Side-chain replacements in a nanobody modelled against a Nocardia jinanensis protein

The target was the HTH lysR-type domain-containing protein of Nocardia jinanensis.

Target sequence, possibly one domain of the protein: MRHLAAFVALCEEGTYTRAATRLHLTQPSLSRTVQDLERVLDTELVVRGTRGPELTVDGHEFLARARRILTDLTALRNDLGGRAEVRLGFAWLLPSDWFAGVRA

Starting nanobody, numbered sequentially along the chain: EVQLVESGGGLVQPGGSLRLSCAASGRTSSTKLLGWFRQAPGKGRELVASILSSSDGAYYPDSVEGRFTISRDNAKRMVYLQMNSLRAEDTAVYYCAADPRISLRDNWDYWGQGTQVTVSS

Backbone model:
């Protein structure tokens, strides 16, 4: 959830600085969190552009799914009194075939 | 070098529907991202839908998710925004936009002139 939230915040805010402020993180910490997500997915999502960060094609396609997952997790947490978020998320959010099965 | 012309704006009652169209001309093959922005009086410009030119991947912010649908017809060089369940807060000037990059901000390269959408009883 933390890594997805970092990526979505970057995309919605448009800069690392604004996204870091929104999440109460430093810019280097946010940048590292997004890079960790890319490493786990073995996929580039964000690239440096001349006008700031830009998405790859994979990044744009992932954004819609990531936002949907975060919305659903927030709804589930509210339904369960806020307890479900921390331990269920990683394996539930990204199916194991998604991690292993991003196969060409 | 890309020109965008919106149409389909107008006055509609709350709960109603409206379909915006955007005709693109020029070097449209160089664009990667197509989308719609809106700007309400006294507010900044906000993205309401984006779609890749090469796939059906679309993105919507929470404020319009489930109510708005972006689509495109590459053969006709058209981009569409279907707006359903309209609310007073959807009142804005709507802009078609396109960019040769997949930009995260409102600094896209190409913009239409805008079409007014007014939701009022």
């Amino acid at each position: 959830m933390r890594h997805l939230a970092a990526f979505v915040a970057l995309c919605e805010e448009g800069t690392y600085t604004r996204a870091a402020t929104r999440l109460h993180l430093t810019q280097p910490s946010l940048s590292r969190t997004v890079q960790d997500l890319e490493r786990v997915l073995d996929t580039e999502l964000v690239v440096r552009g001349t006008r700031g960060p830009e998405l790859t094609v994979d990044g744009h396609e992932f954004l819609a799914r990531a936002r949907r997952i975060l919305t659903d997790l927030t709804a589930l947490r509210n339904d369960l009194g806020g307890r479900a978020e921390v331990r269920l998320g990683f394996a539930w959010l990204l199916p194991s075939d998604w991690f292993a099965g991003v196969r060409a | 070098e890309v020109q965008l012309v919106e149409s389909g704006g107008g006055l509609v009652q709350p709960g109603g529907s409206l379909r915006l169209s955007c005709a693109a001309s020029g070097r449209t093959s160089s664009t990667k991202l197509l989308g719609w922005f809106r700007q309400a009086p006294g507010k900044g410009r906000e993205l309401v839908a984006s779609i890749l030119s090469s796939s059906d991947g679309a993105y919507y912010p929470d404020s319009v998710e489930g109510r708005f649908t972006i689509s495109r017809d590459n053969a006709k060089r058209m981009v569409y925004l279907q707006m359903n369940s309209l609310r007073a807060e959807d009142t804005a000037v709507y802009y078609c936009a396109a960019d040769p990059r997949i930009s995260l901000r409102d600094n896209w390269d190409y913009w239409g002139q805008g079409t007014q959408v007014t939701v009022s009883s």

All structures and outcomes described here were predicted by computation, and none was measured.

The first design combined L104→F and W108→E in CDR3 and was far inferior by the score. In the parent sequence, L104 lay against a largely nonpolar patch formed by target L10, C11, P53 and L55, while W108 only grazed target R51. The variant could not be placed on the target with confidence, so the loss could not be traced to either the larger ring or the new charge. Neither replacement was kept.

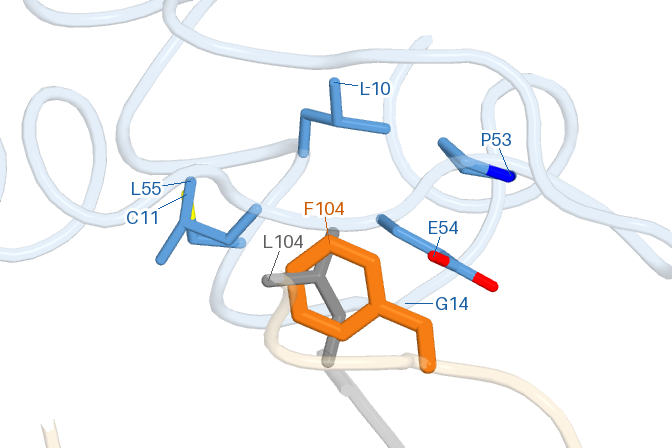
L104→F beside target L10, C11, P53 and L55, with the old side chain in gray, the new one in orange and target residues in blue. Throughout, dashed lines are the polar contacts of just the one model drawn; some don't hold up in repeat predictions, and the text doesn't count them.

With D99→E, also in CDR3, predicted affinity was lower. D99 had formed a salt bridge with target R51, and the variant had no reliable binding arrangement. Glutamate preserves the charge but adds a methylene group, which suggested that the reach of the side chain mattered here. The parent sequence stood.

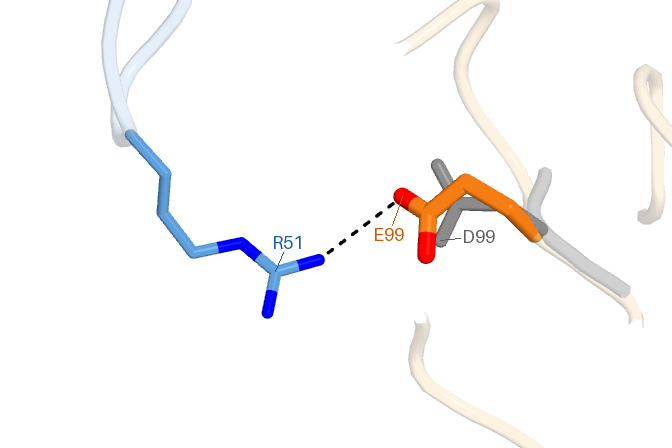
D99→E with target R51.

The pair I51→L and I102→R was expected to give a much weaker binder. Binder I51, in CDR2, had scarcely met target H60. I102, in CDR3, had made a main-chain hydrogen bond with target L55 and rested against L55, V57 and H60. No dependable complex emerged, and both replacements were dropped. A charged arginine on that largely nonpolar surface was the likelier cause, although it was not tested alone.

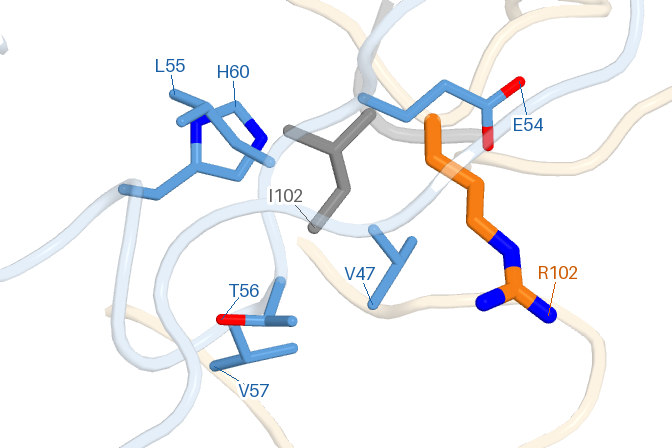
I102→R among target L55, T56, V57 and H60.

Combining R101→N with L104→F left predicted affinity essentially unchanged, and the parent sequence was retained. N101 still touched target E54 but lacked the arginine's salt bridge to it, as well as its contact with the like-charged target R51. F104 covered the leucine's patch and extended to target G14 and E54, while binder R105 no longer lay near target R18. Gains and losses may have cancelled. Since phenylalanine could be accommodated here, suspicion for the first design's result shifted toward W108→E.

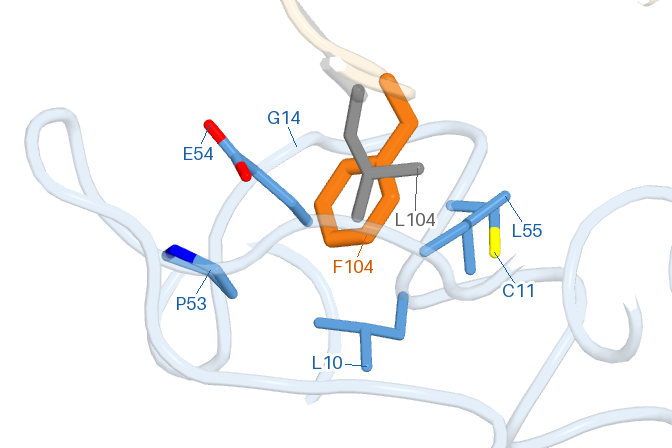
L104→F against target L10, C11, G14, P53, E54 and L55.

The modelled interface deteriorated with R101→I, which was discarded. The parent arginine had paired with target E54 and lain against R51, whereas the isoleucine variant had no well-defined placement. Asparagine had been tolerated alongside another replacement, so a branched, nonpolar side chain between two charged residues may have been more of a problem than the missing salt bridge.

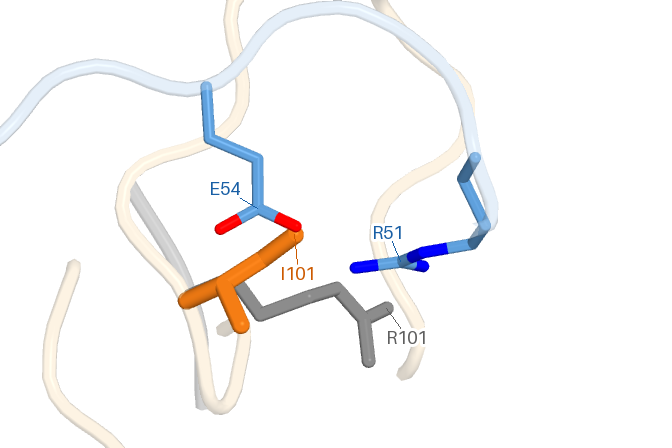
R101→I near target R51 and E54.

A design carrying S103→R and L104→I was predicted to bind more tightly. S103 had made only marginal contact with target R51; the arginine formed a salt bridge with target E54, though it also came close to the positive charge of R51. I104 kept the leucine's contacts with target L10, C11, P53 and L55 and added G14. Elsewhere, binder D62 gained a hydrogen bond to target T71, and R101 ceased to sit close to R51. Either the new charge pair or the altered packing could have helped, and both replacements entered the parent sequence.

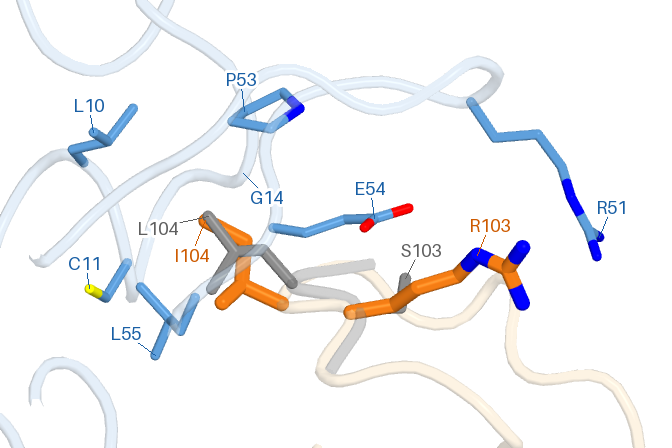
S103→R and L104→I with target L10, C11, G14, R51, P53, E54 and L55.

Predicted affinity was far lower after Y59→F and I104→S. In the parent sequence, Y59 of CDR2 hydrogen-bonded to target E12 and lay against L63 and R67, while I104 covered the nonpolar patch. The variant removed both the tyrosine hydroxyl and most of the hydrophobic bulk at 104, and it yielded no credible complex. The two losses could not be separated, and neither replacement was retained.

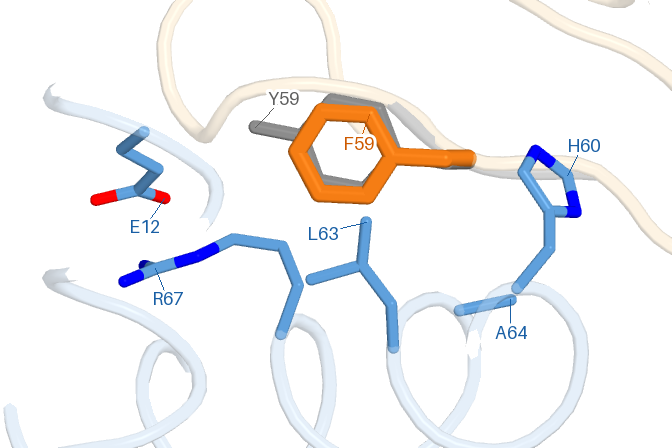
Y59→F, laid onto the earlier design's pose, with target E12, L63 and R67.

L52→Y together with I102→L was also much inferior by the score. Binder L52, in CDR2, and I102 had both rested on target V57 and H60, with I102 also reaching L55 and T56. The variant's position on the target was uncertain. A larger ring at 52 or shifted branching at 102 could each have disturbed this shared surface, and the parent sequence remained as it was.

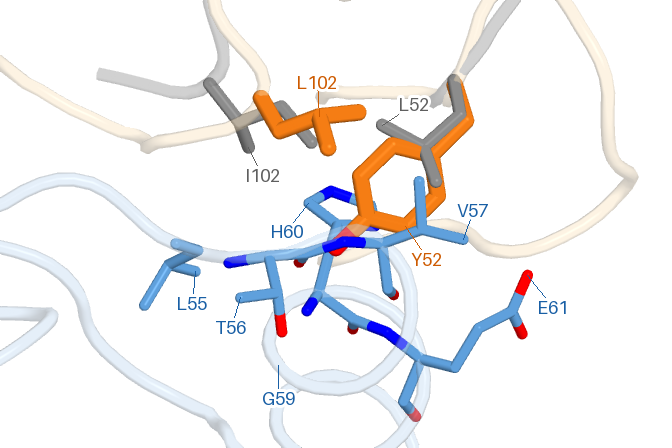
L52→Y and I102→L, laid onto the earlier design's pose, with target L55, T56, V57 and H60.

The single replacement S55→Y in CDR2 was expected to make a weaker binder and was not adopted. The serine had hydrogen-bonded to target E61, whereas the tyrosine leaned on target V57. Binder I104 gained contact with target E54, but the bond between binder D62 and target T71 disappeared. The added packing apparently did not compensate for the lost polar contacts.

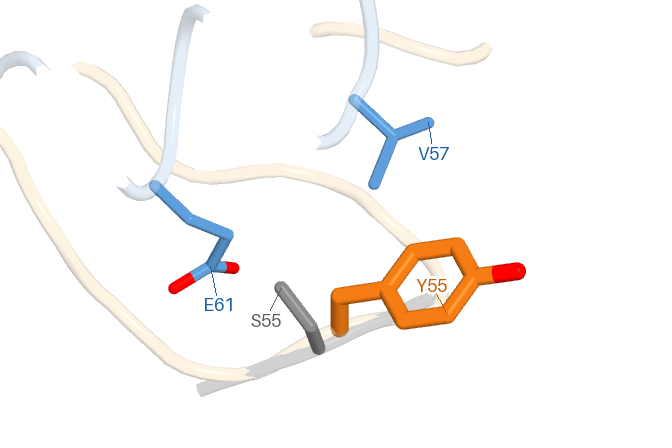
S55→Y with target V57 and E61.

A58→T and R105→K made no appreciable difference to the score. Binder T58 brushed target H60 and A64, little more than the alanine had done at A64. K105 kept the arginine's contact with target G14, added E13 and was no longer close to the like-charged R18. Binder L33 and I104 picked up contacts with target H60 and E54, respectively, while L52 lost V57. These exchanges brought no net benefit, and the parent sequence was kept.

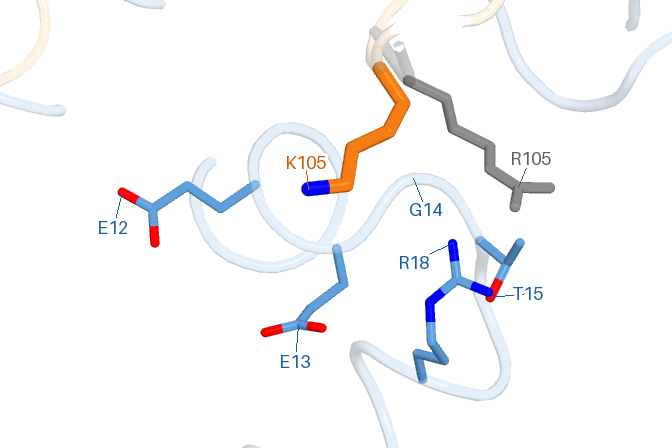
R105→K beside target E13, G14 and R18.

The design with S50→N and L52→N was predicted to bind far more weakly. Binder S50 had hydrogen-bonded to target H60, and L52 had covered V57 and H60. No trustworthy arrangement was obtained for the variant, which was set aside. Asparagine is longer than serine and much more polar than leucine, so it may have upset the hydrogen bond, the packing or both.

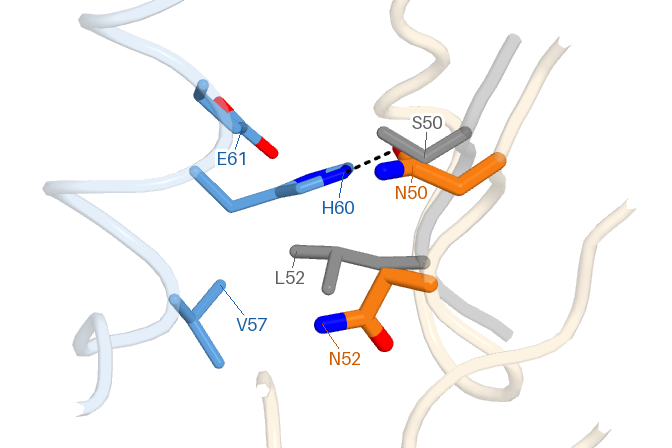
S50→N and L52→N with target V57, H60 and E61.

Y59→H lowered predicted affinity and was not carried forward. Histidine preserved the contacts with target L63 and R67 but not the hydrogen bond to E12. Binder D62 also lost its bond to target T71, while I104 gained contact with E54. Ring packing alone therefore seemed insufficient, consistent with the earlier design in which phenylalanine had removed the tyrosine hydroxyl.

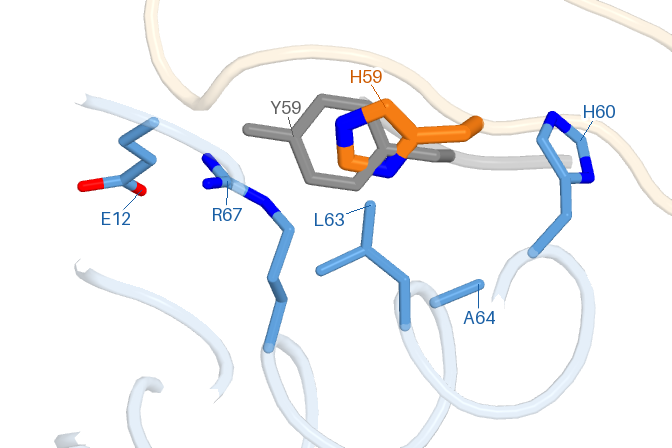
Y59→H with target E12, L63 and R67.

On its own, L52→F caused the modelled interface to deteriorate sharply. Where leucine had fitted against target V57 and H60, the phenylalanine variant gave no reliable complex. Hydrophobicity was thus apparently not enough. Together with the tyrosine and asparagine designs, this suggested that the site required both the shape and the nonpolar character of leucine, which stayed in the parent sequence.

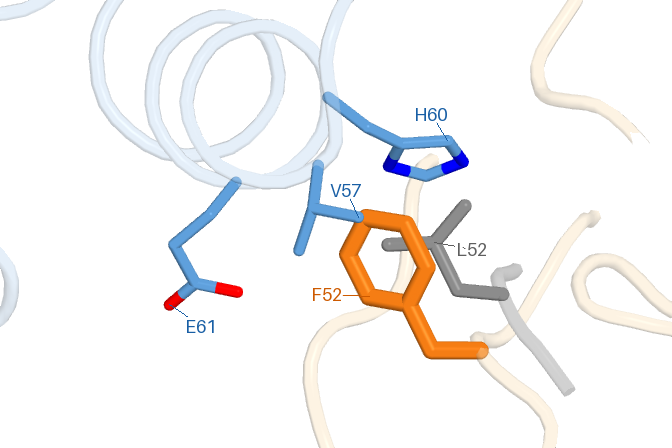
L52→F near target V57, H60 and E61.

R101→K with N107→D scored about level with the parent sequence and did not displace it. K101 still lay against target E54, without the salt bridge. D107 kept its main-chain hydrogen bond to target R51 but lost the asparagine's bond to that residue's backbone, and its negative charge produced no new salt bridge. Neither lost interaction appeared essential in this combination.

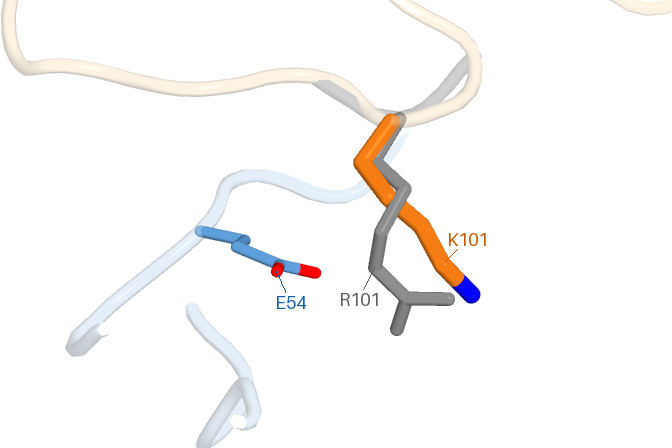
R101→K with target E54.

R105→G was superior by the score and became part of the parent sequence. The arginine had rested on target G14 near the positive charge of R18, whereas glycine only skimmed C11 and G14. Relief of repulsion may have contributed, but the lysine design had also avoided R18 without benefit. Removing the long, charged side chain altogether, or giving the loop more backbone freedom, may therefore have been what mattered.

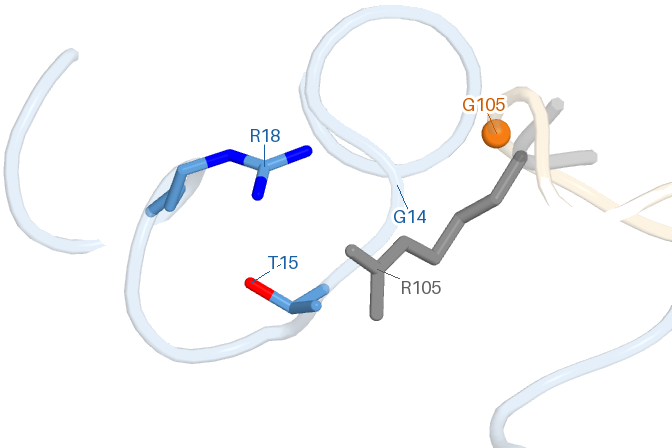
R105→G with target G14, T15 and R18.

Predicted affinity was higher again with T31→I and G57→P, and both were carried forward. Position 31, in CDR1, made no persistent target contact before or after. In CDR2, G57 had only grazed target H60 and E61, while the proline sat against E61. Proline could have helped through this packing or by stiffening the loop, although an indirect contribution from I31 could not be excluded.

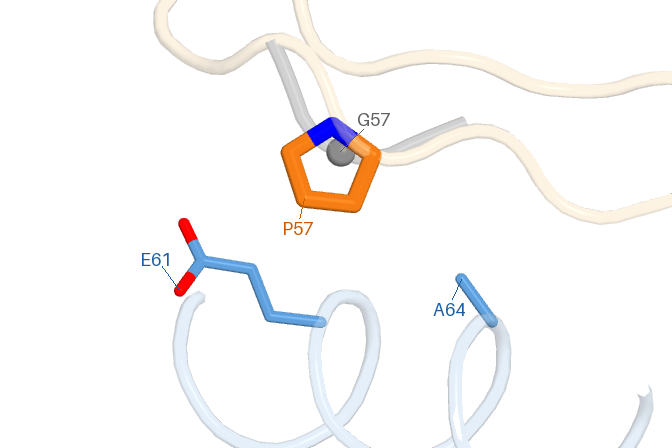
G57→P beside target E61 and A64.

R101→L and R103→T gave a design expected to be a weaker binder, and it was not kept. Both arginines had formed salt bridges with target E54. L101 merely touched that residue, and T103 hydrogen-bonded to target R51 instead. Binder D99 regained a salt bridge with R51 that the parent sequence lacked, and I104 added contact with E54 and a main-chain bond to target P53. These gains seemingly did not offset the loss of both charge pairs or the nonpolar residue at 101.

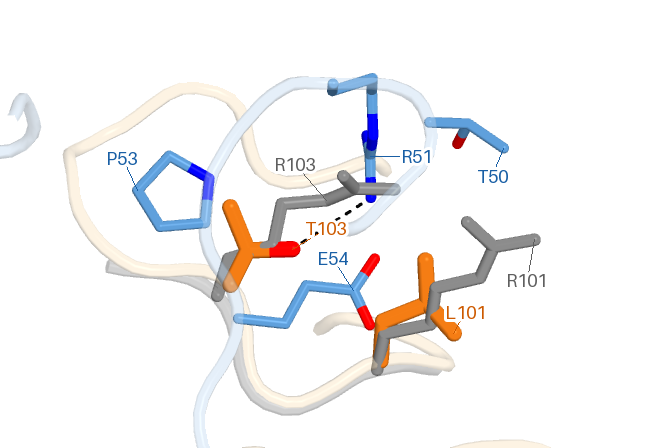
R101→L and R103→T with target R51, P53 and E54.

With R103→D and D109→W, predicted affinity fell steeply. Binder R103 had paired with target E54, and D109 with target R51. The replacements put a negative charge where E54 had met a positive one and removed an acidic partner of R51. The variant could not be positioned with confidence, so the share of each remained unknown, and both were rejected.

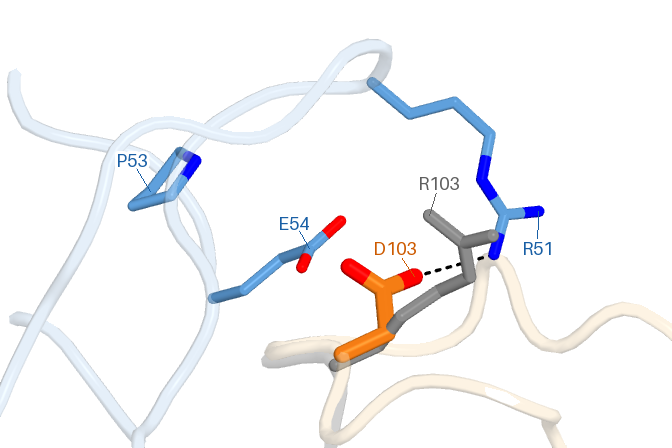
R103→D with target R51, P53 and E54.

The best design overall carried T31→I, G57→P, S103→R, L104→I and R105→G. It was far superior to the starting nanobody by the score, although its modelled interface was only moderately certain.

Final sequence: EVQLVESGGGLVQPGGSLRLSCAASGRTSSIKLLGWFRQAPGKGRELVASILSSSDPAYYPDSVEGRFTISRDNAKRMVYLQMNSLRAEDTAVYYCAADPRIRIGDNWDYWGQGTQVTVSS

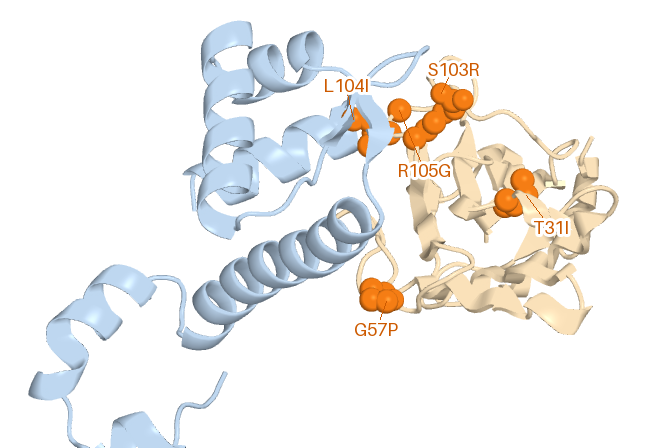
The final complex, with the target in pale blue, the binder in pale orange and side chains that differ from the start as orange spheres.

The predictions favored a binder whose interface was carried mainly by CDR2 and CDR3. Its nonpolar contacts came from I104 on target L10, C11, G14, P53 and L55, from I102 on target L55, V57 and H60, with a main-chain bond to L55, and from L52 on target V57 and H60. Medium-sized aliphatic side chains suited these positions, though phenylalanine was tolerated at 104 in one pairing. Aromatic or polar residues at 52, arginine or leucine at 102 and serine at 104 all appeared in much poorer designs, but only L52→F was tested alone.

Around this packing, the models favored serines at binder 50 and 55 for target H60 and E61, tyrosine at 59 for target E12, L63 and R67, and aspartate at 62 for target T71. Proline at 57 and arginine at 103 each arrived in a beneficial pair. Target E54 was best met by positive charge from binder 101 and 103, and target R51 by aspartate at 109, with aspartate also preferred to glutamate at 99. The predictions argued against nonpolar residues at 101, a bulky ring at 55 and giving up both salt bridges to E54, and at 105, near target R18, they favored glycine over a long basic side chain.